# Reading a nanobody interface, one replacement at a time

Target, a DUF2642 domain-containing protein from Bacillaceae: MFEETFAAELANRIGSRVEVATDNNLIEGILSNVTEDSVRVDVNGGYGGYGQNRLFISIDAINFVRFPLVA

Starting binder, a nanobody: QVQLVESGGGLVQAGGSLRLSCAVSGRTDIVESVGWFRQAPGKEREFVAGIYLLLGGTYVADSAKGRFTISRDNAKNSVYLQMDSLKPEDTALYYCAAAKVLFRRPGGSASEYDYWGQGTQVTVSS

Predicted starting complex, target first:
């Protein structure tokens, strides 16, 4: 199943900076976890000042992921 | 930036086989996905098969499922499309294309593929 291989490709890159594209959003952050049906992206600058916002994005909602190069 | 060169096309009788090759050169480090597309006369370009370059996950479109296999050779920076049980309907100009993104669905829009080869003709006679 292609979606299983998509999740496996993402899981191999946990810890990387990502751009996750959905129909209406482009989410930028650190890919911190991957399951078979969702990803977790930690986004800097969350309210409250104590940590990152954690976003859980359904894999079904993802159109593509980009891995920006970091200098 | 990234260059793609297809080869292996030709004339083959129905039921025959061909193996297409796509040599990827240049900035190969930025390529996440490679896909094969085809365009028959009077039709729109259609996705045939795709592969993720890191782990090698693959997808083949329904029209080619069970007959075509996509694979890669990382040492040669090449992607292959093995086409078996060819039908006259498979006659088309076949393109390989590369994208800088990991598609959830490998048949993403052709406009999201950044680099294209010039195509190799496959002709299947009855």

Numbering runs sequentially along each chain, not by an antibody scheme. The target's site includes a helical stretch from F2 to R13, a second helical patch at I59 and D60, and a strand from N63 to F67. The binder's CDR2 lies against the first stretch, while CDR3 reaches all three.

All structures and outcomes here are computed, not measured. Each variant is built on and compared with the current lead, initially the starting binder, and every replacement is in the binder.

## 1. Y52R and E112L

Is this pair harmful or helpful?

Result: Helpful, the prediction says. In CDR2, Y52 packs against target F2, T5, F6 and E9. Arginine keeps most of that packing and adds hydrogen bonds to T5 and the F2 backbone. In CDR3, leucine replaces glutamate against target F64, plausibly a better partner for an aromatic ring. Either could explain the gain, and both carry forward.

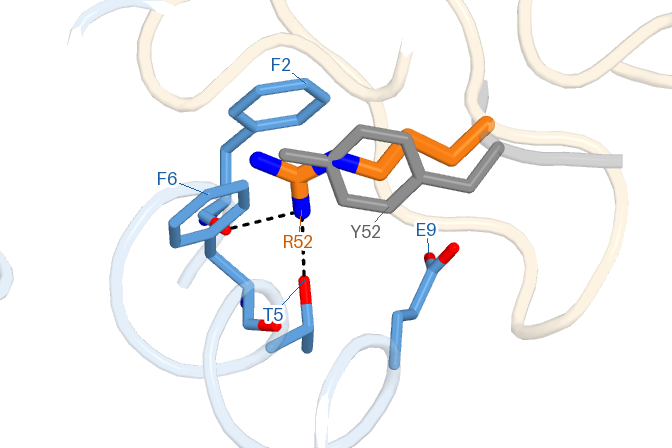
Y52R beside target F2, T5, F6 and E9, with the old side chain gray, the new one orange and target residues blue. The close-ups each come from a single predicted structure, whose polar contacts are dashed; some don't hold up in repeat predictions, and the text doesn't count them.

## 2. R105G and L112P

Is this variant worth pursuing for binding?

Result: No, it is predicted to bind far worse. Glycine gives up the CDR3 salt bridge to target E3, and proline has no lasting hold on target F64. Both may also reshape the loop. The lead stays.

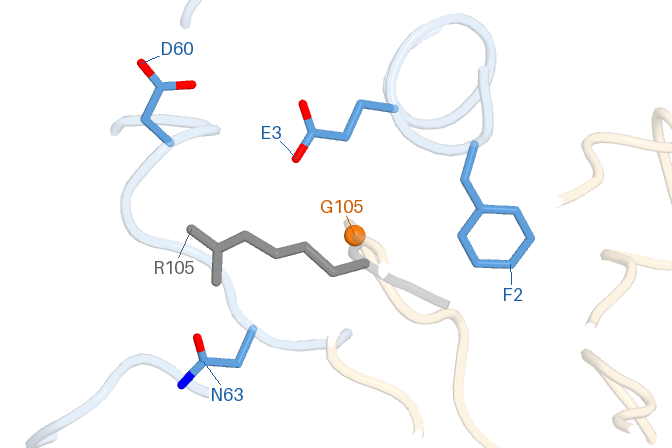
R105G with target F2, E3, D60 and N63.

## 3. E32R and G57N

What would you expect from these replacements?

Result: Expect much stronger binding. N57 in CDR2 packs on target F2 and T5, which glycine only grazes, and hydrogen-bonds to T5. In CDR1, R32 still packs on target F67 but trades a salt bridge with R13 for a nearby like charge. N57 is the easier to rationalize, though neither is tested alone. Both join the lead.

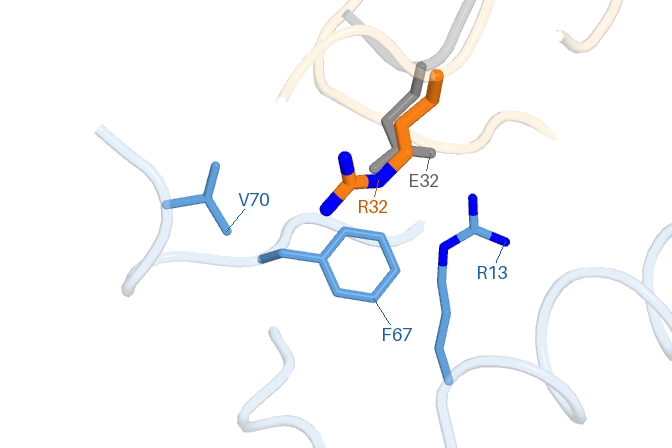
E32R with target R13, F67 and V70.

## 4. F103L

Does this replacement raise, lower or preserve binding?

Result: It sharply lowers predicted binding. F103 in CDR3 rests against target F2, whereas leucine only brushes F6, N63 and F64. The ring may supply useful bulk or support the loop's shape, and it stays.

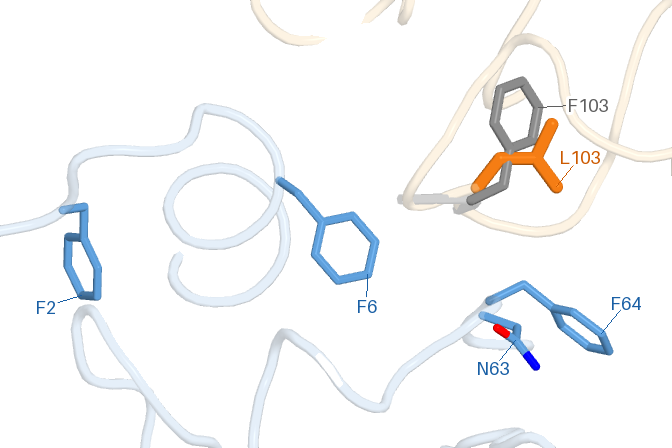
F103L with target F2, F6, N63 and F64.

## 5. L54R and K100H

Should we consider this a gain-of-binding variant?

Result: No, it loses much of its predicted binding. H100 in CDR3 gains a hydrogen bond to target R66. R54 in CDR2 keeps leucine's contact with target N12 but brings positive charge near R13, and binder L55 loses its backbone hydrogen bond to target E9. A disturbed CDR2 may outweigh the new bond. Neither is kept.

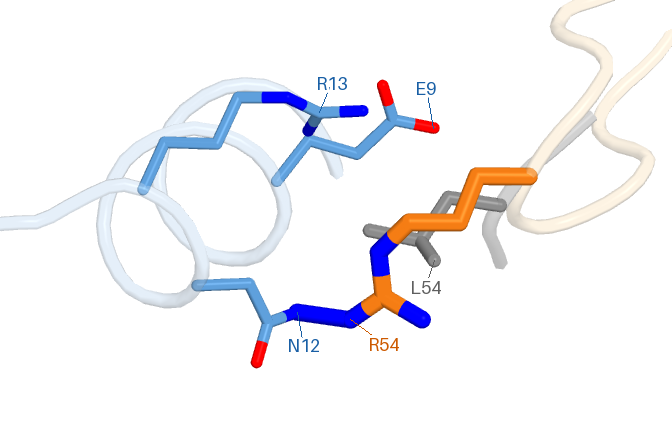
L54R with target E9, N12 and R13.

## 6. R52N

What's the binding verdict?

Result: Unfavorable, with far weaker modelled binding. Asparagine makes no stable target contact, so arginine's packing and hydrogen bonds disappear, and binder L54 and L55 shift their contacts along the helix. Polarity without reach seems insufficient. R52 stays.

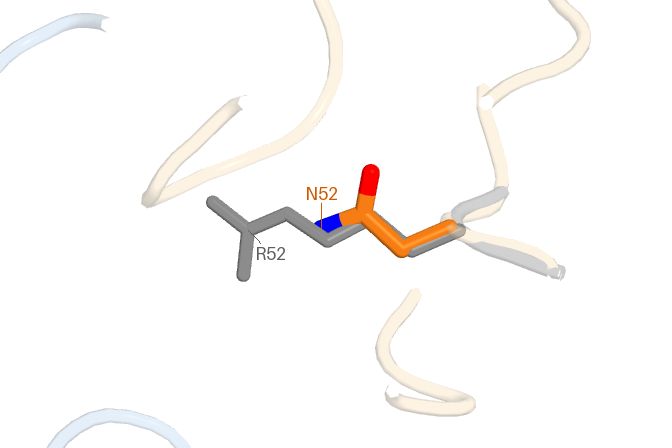
R52N, with the earlier binder laid onto the new pose and no target residue near enough to draw.

## 7. R104K and P106E

Are these CDR3 replacements harmful or helpful?

Result: Very harmful, by prediction. Lysine retains arginine's hydrogen bonds to the backbone of target I59, D60, I62 and N63, but loses the E3 salt bridge. E106 gives up proline's packing on target F2 and E3 and adds an acid near an acidic patch. Either change might be responsible, and both are dropped.

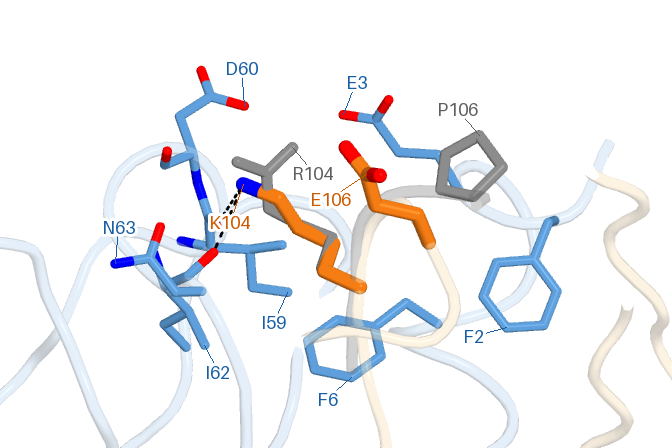
R104K and P106E with target F2, E3, F6, I59, D60, I62 and N63.

## 8. R52V and R105K

Is this pair worth pursuing?

Result: No, computed binding is far worse. Valine, like asparagine, loses position 52's hold on the target helix, with the same shifts at binder L54 and L55. K105 also loses arginine's hydrogen bond to target N63. The lead is unchanged.

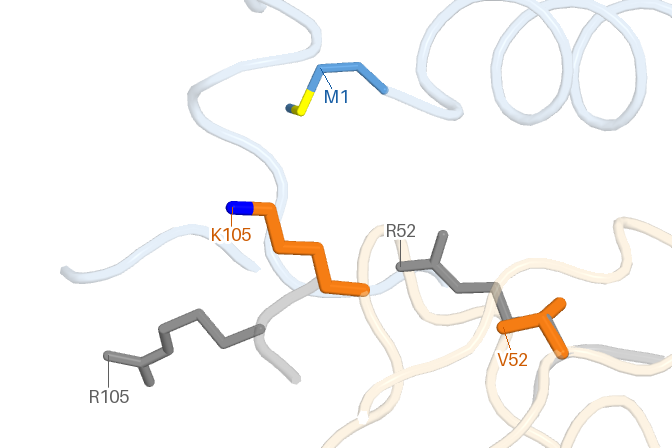
R52V and R105K with target M1, the earlier binder laid onto the new pose.

## 9. Y59F

What would you expect here?

Result: Expect roughly unchanged binding. Both rings pack from CDR2 onto target F2, suggesting that the hydroxyl contributes little. The lead keeps tyrosine.

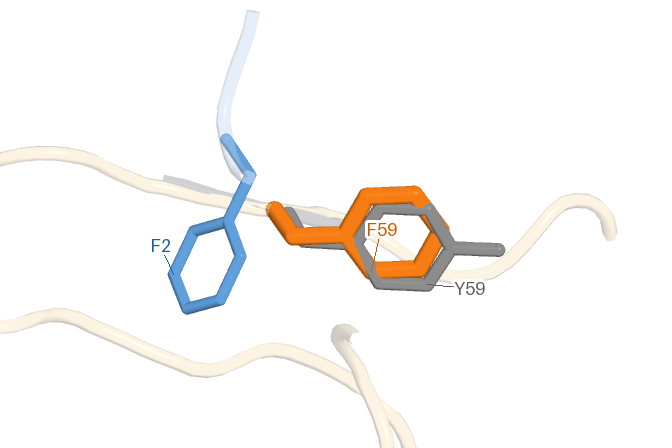
Y59F beside target F2.

## 10. R52H and P106A

Does this pair raise, lower or preserve binding?

Result: It greatly lowers predicted binding. No reliable pose emerges, so we cannot say what replaces the contacts of R52 and P106 with the target helix. Earlier variants make position 52 the likelier suspect. Neither replacement is kept.

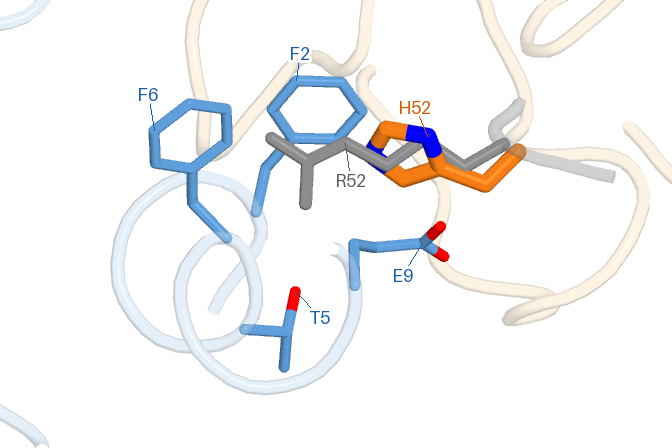
R52H with target F2, T5, F6 and E9, the variant laid onto the earlier design's pose.

## 11. P106S

Does this count as a gain-of-binding variant?

Result: Yes, it gains predicted binding. Yet serine only skims target F2, where proline packs on F2 and E3. Elsewhere, binder I30 and R32 gain packing on target L69 and R13, while binder L102 and F103 lose some. The contacts offer no clear explanation; a freer CDR3 backbone is one possibility. S106 joins the lead.

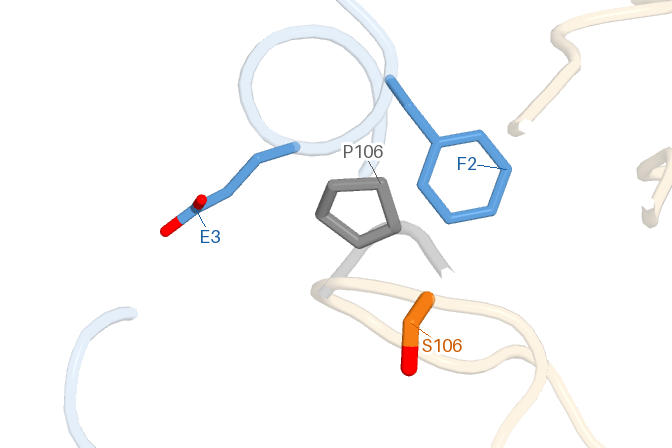
P106S beside target F2 and E3.

## 12. R32A

What's the verdict on this replacement?

Result: Indifferent, with no real change in modelled binding. Alanine sheds both the packing on target R13 and F67 and the like-charge pairing with R13, which may cancel out. Arginine appears dispensable here, though the lead retains it.

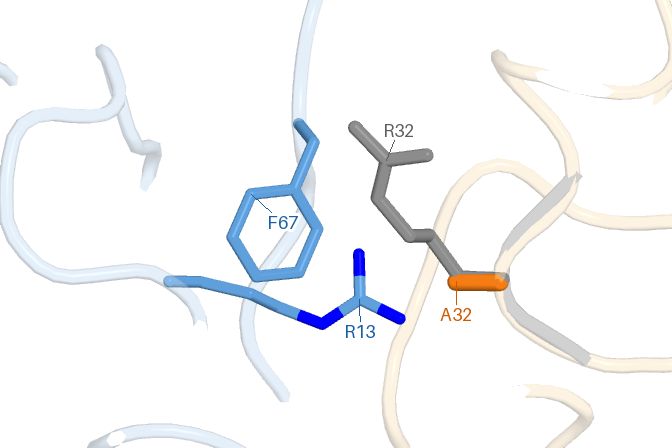
R32A beside target R13 and F67.

## 13. N57G and L112E

Is restoring these starting residues harmful or helpful?

Result: Strongly harmful, in the model. Glycine loses the hydrogen bond and packing with target T5, while glutamate still touches target F64 but puts charge against its ring. At least one of N57 and L112 seems important, and both stay.

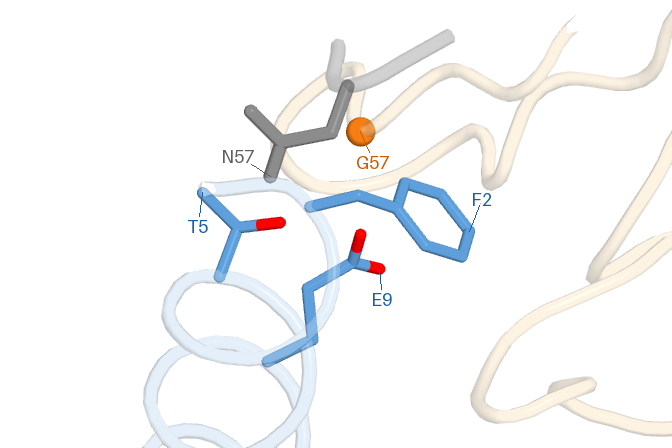
N57G with target F2, T5 and E9.

## 14. G56Q and L112I

Is this variant worth taking further?

Result: No, it is predicted to bind much worse. Q56 in CDR2, like glycine, hardly meets target E9, and I112 loses steady contact with target F64. Isoleucine's branching may matter, or the loop may need glycine's flexibility at 56. The lead stands.

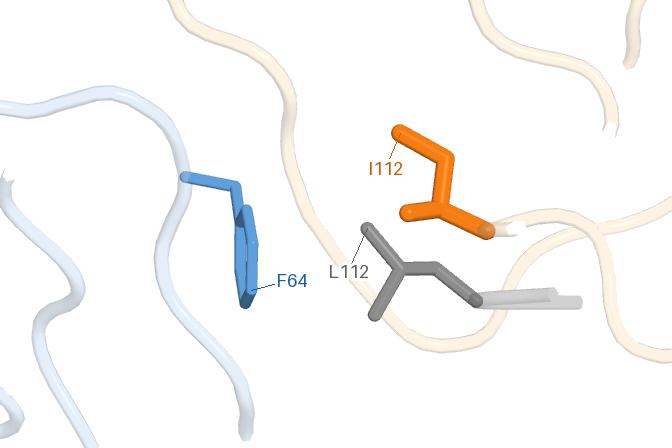
L112I beside target F64.

## 15. R52F

What should we expect from this replacement?

Result: Expect far weaker binding. The model finds no trustworthy pose. Phenylalanine cannot make arginine's hydrogen bonds to target F2 and T5, but the starting tyrosine packs here without them, so that is at most a partial explanation. R52 remains.

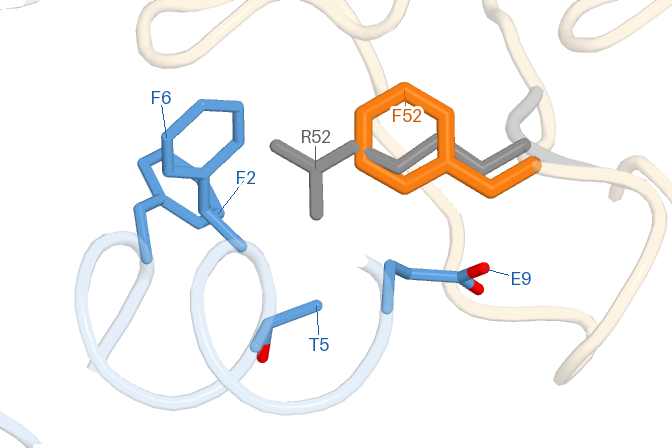
R52F with target F2, T5, F6 and E9.

## 16. R32D

Does this replacement raise, lower or preserve binding?

Result: It lowers predicted binding, despite forming a salt bridge with target R13. Packing on target F67 disappears, and binder R52 trades its hydrogen bonds to target F2 and T5 for an E9 salt bridge. Since alanine is tolerated, the acid may be pulling the binder into a poorer position. R32 stays.

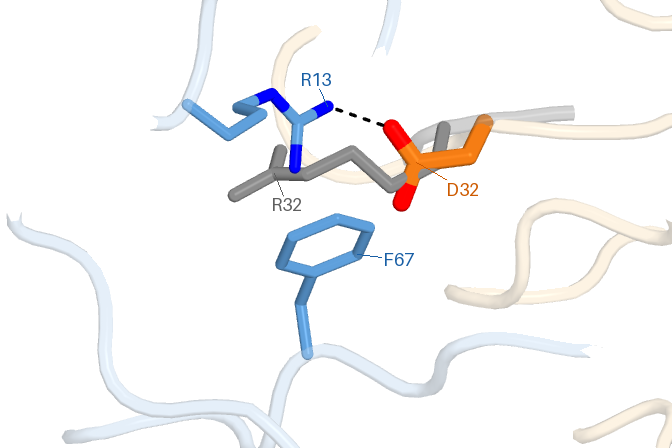
R32D beside target R13 and F67.

## 17. L102M and L112R

Should this be called a gain-of-binding variant?

Result: No, computed binding falls steeply. M102 in CDR3 keeps the backbone hydrogen bond to target V65 and adds packing on F6 and V65. R112 still touches target F64, now with a charged side chain, and CDR2's contacts rearrange. We cannot apportion the loss, and both leucines stay.

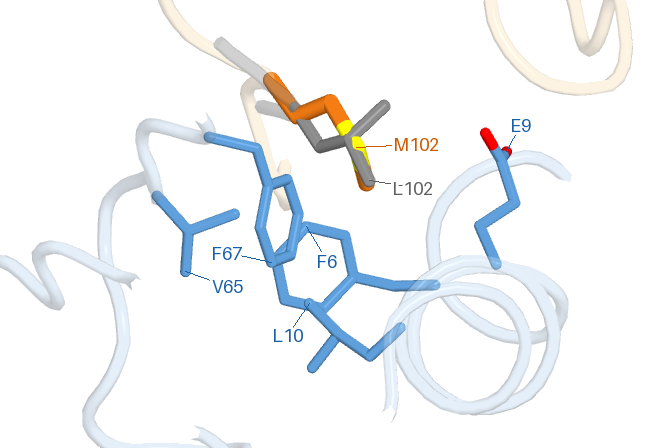
L102M with target F6, E9, L10, V65 and F67.

## 18. I30Y and Y59I

What's the binding verdict on this pair?

Result: Indifferent, with predicted binding about the same. Binder position 30 in CDR1 still packs on target L69, and binder position 59 on target F2. Both seem tolerant of different hydrophobic shapes. The lead is unchanged.

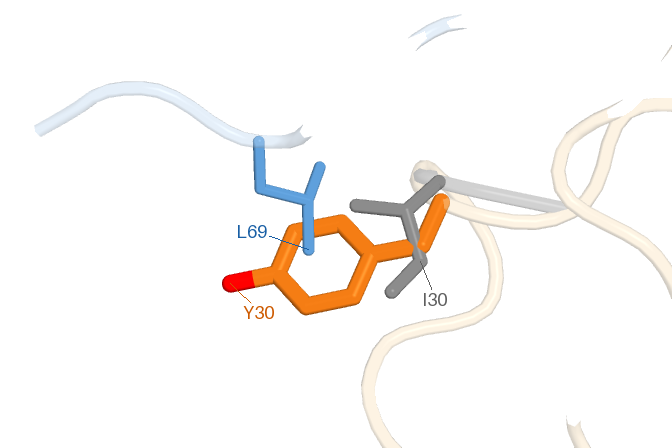
I30Y beside target L69.

## What the target asks of a binder

The best design is variant 11, carrying E32R, Y52R, G57N, P106S and E112L, with predicted binding far stronger than at the start and a confidently modelled interface.

Final binder: QVQLVESGGGLVQAGGSLRLSCAVSGRTDIVRSVGWFRQAPGKEREFVAGIRLLLGNTYVADSAKGRFTISRDNAKNSVYLQMDSLKPEDTALYYCAAAKVLFRRSGGSASLYDYWGQGTQVTVSS

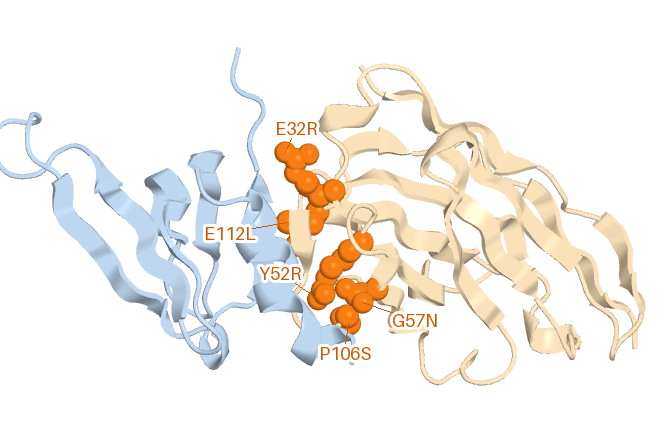
The final complex, target pale blue and binder pale orange, with side chains that differ from the start as orange spheres.

Along the target's first helix, the predictions favor arginine at binder position 52, long enough to pack and able to hydrogen-bond to target F2 and T5. They also favor binder N57 against target T5 and binder L112 against target F64, although neither is isolated.

In CDR3, the favored design keeps L102's backbone paired with target V65, phenylalanine at 103, and arginines at 104 and 105 near target E3, with R104 also bonding to the target backbone around I59 to N63. Serine is preferred to proline at 106. Binder positions 30 and 59 appear to accept other hydrophobic residues, and 32 accepts arginine or alanine.

The predictions argue against asparagine, valine, histidine or phenylalanine at 52, leucine at 103 and aspartate at 32. On paired evidence only, they also caution against arginine at 54 and against charge, proline or isoleucine at 112. An added salt bridge or extra packing does not by itself ensure better predicted binding.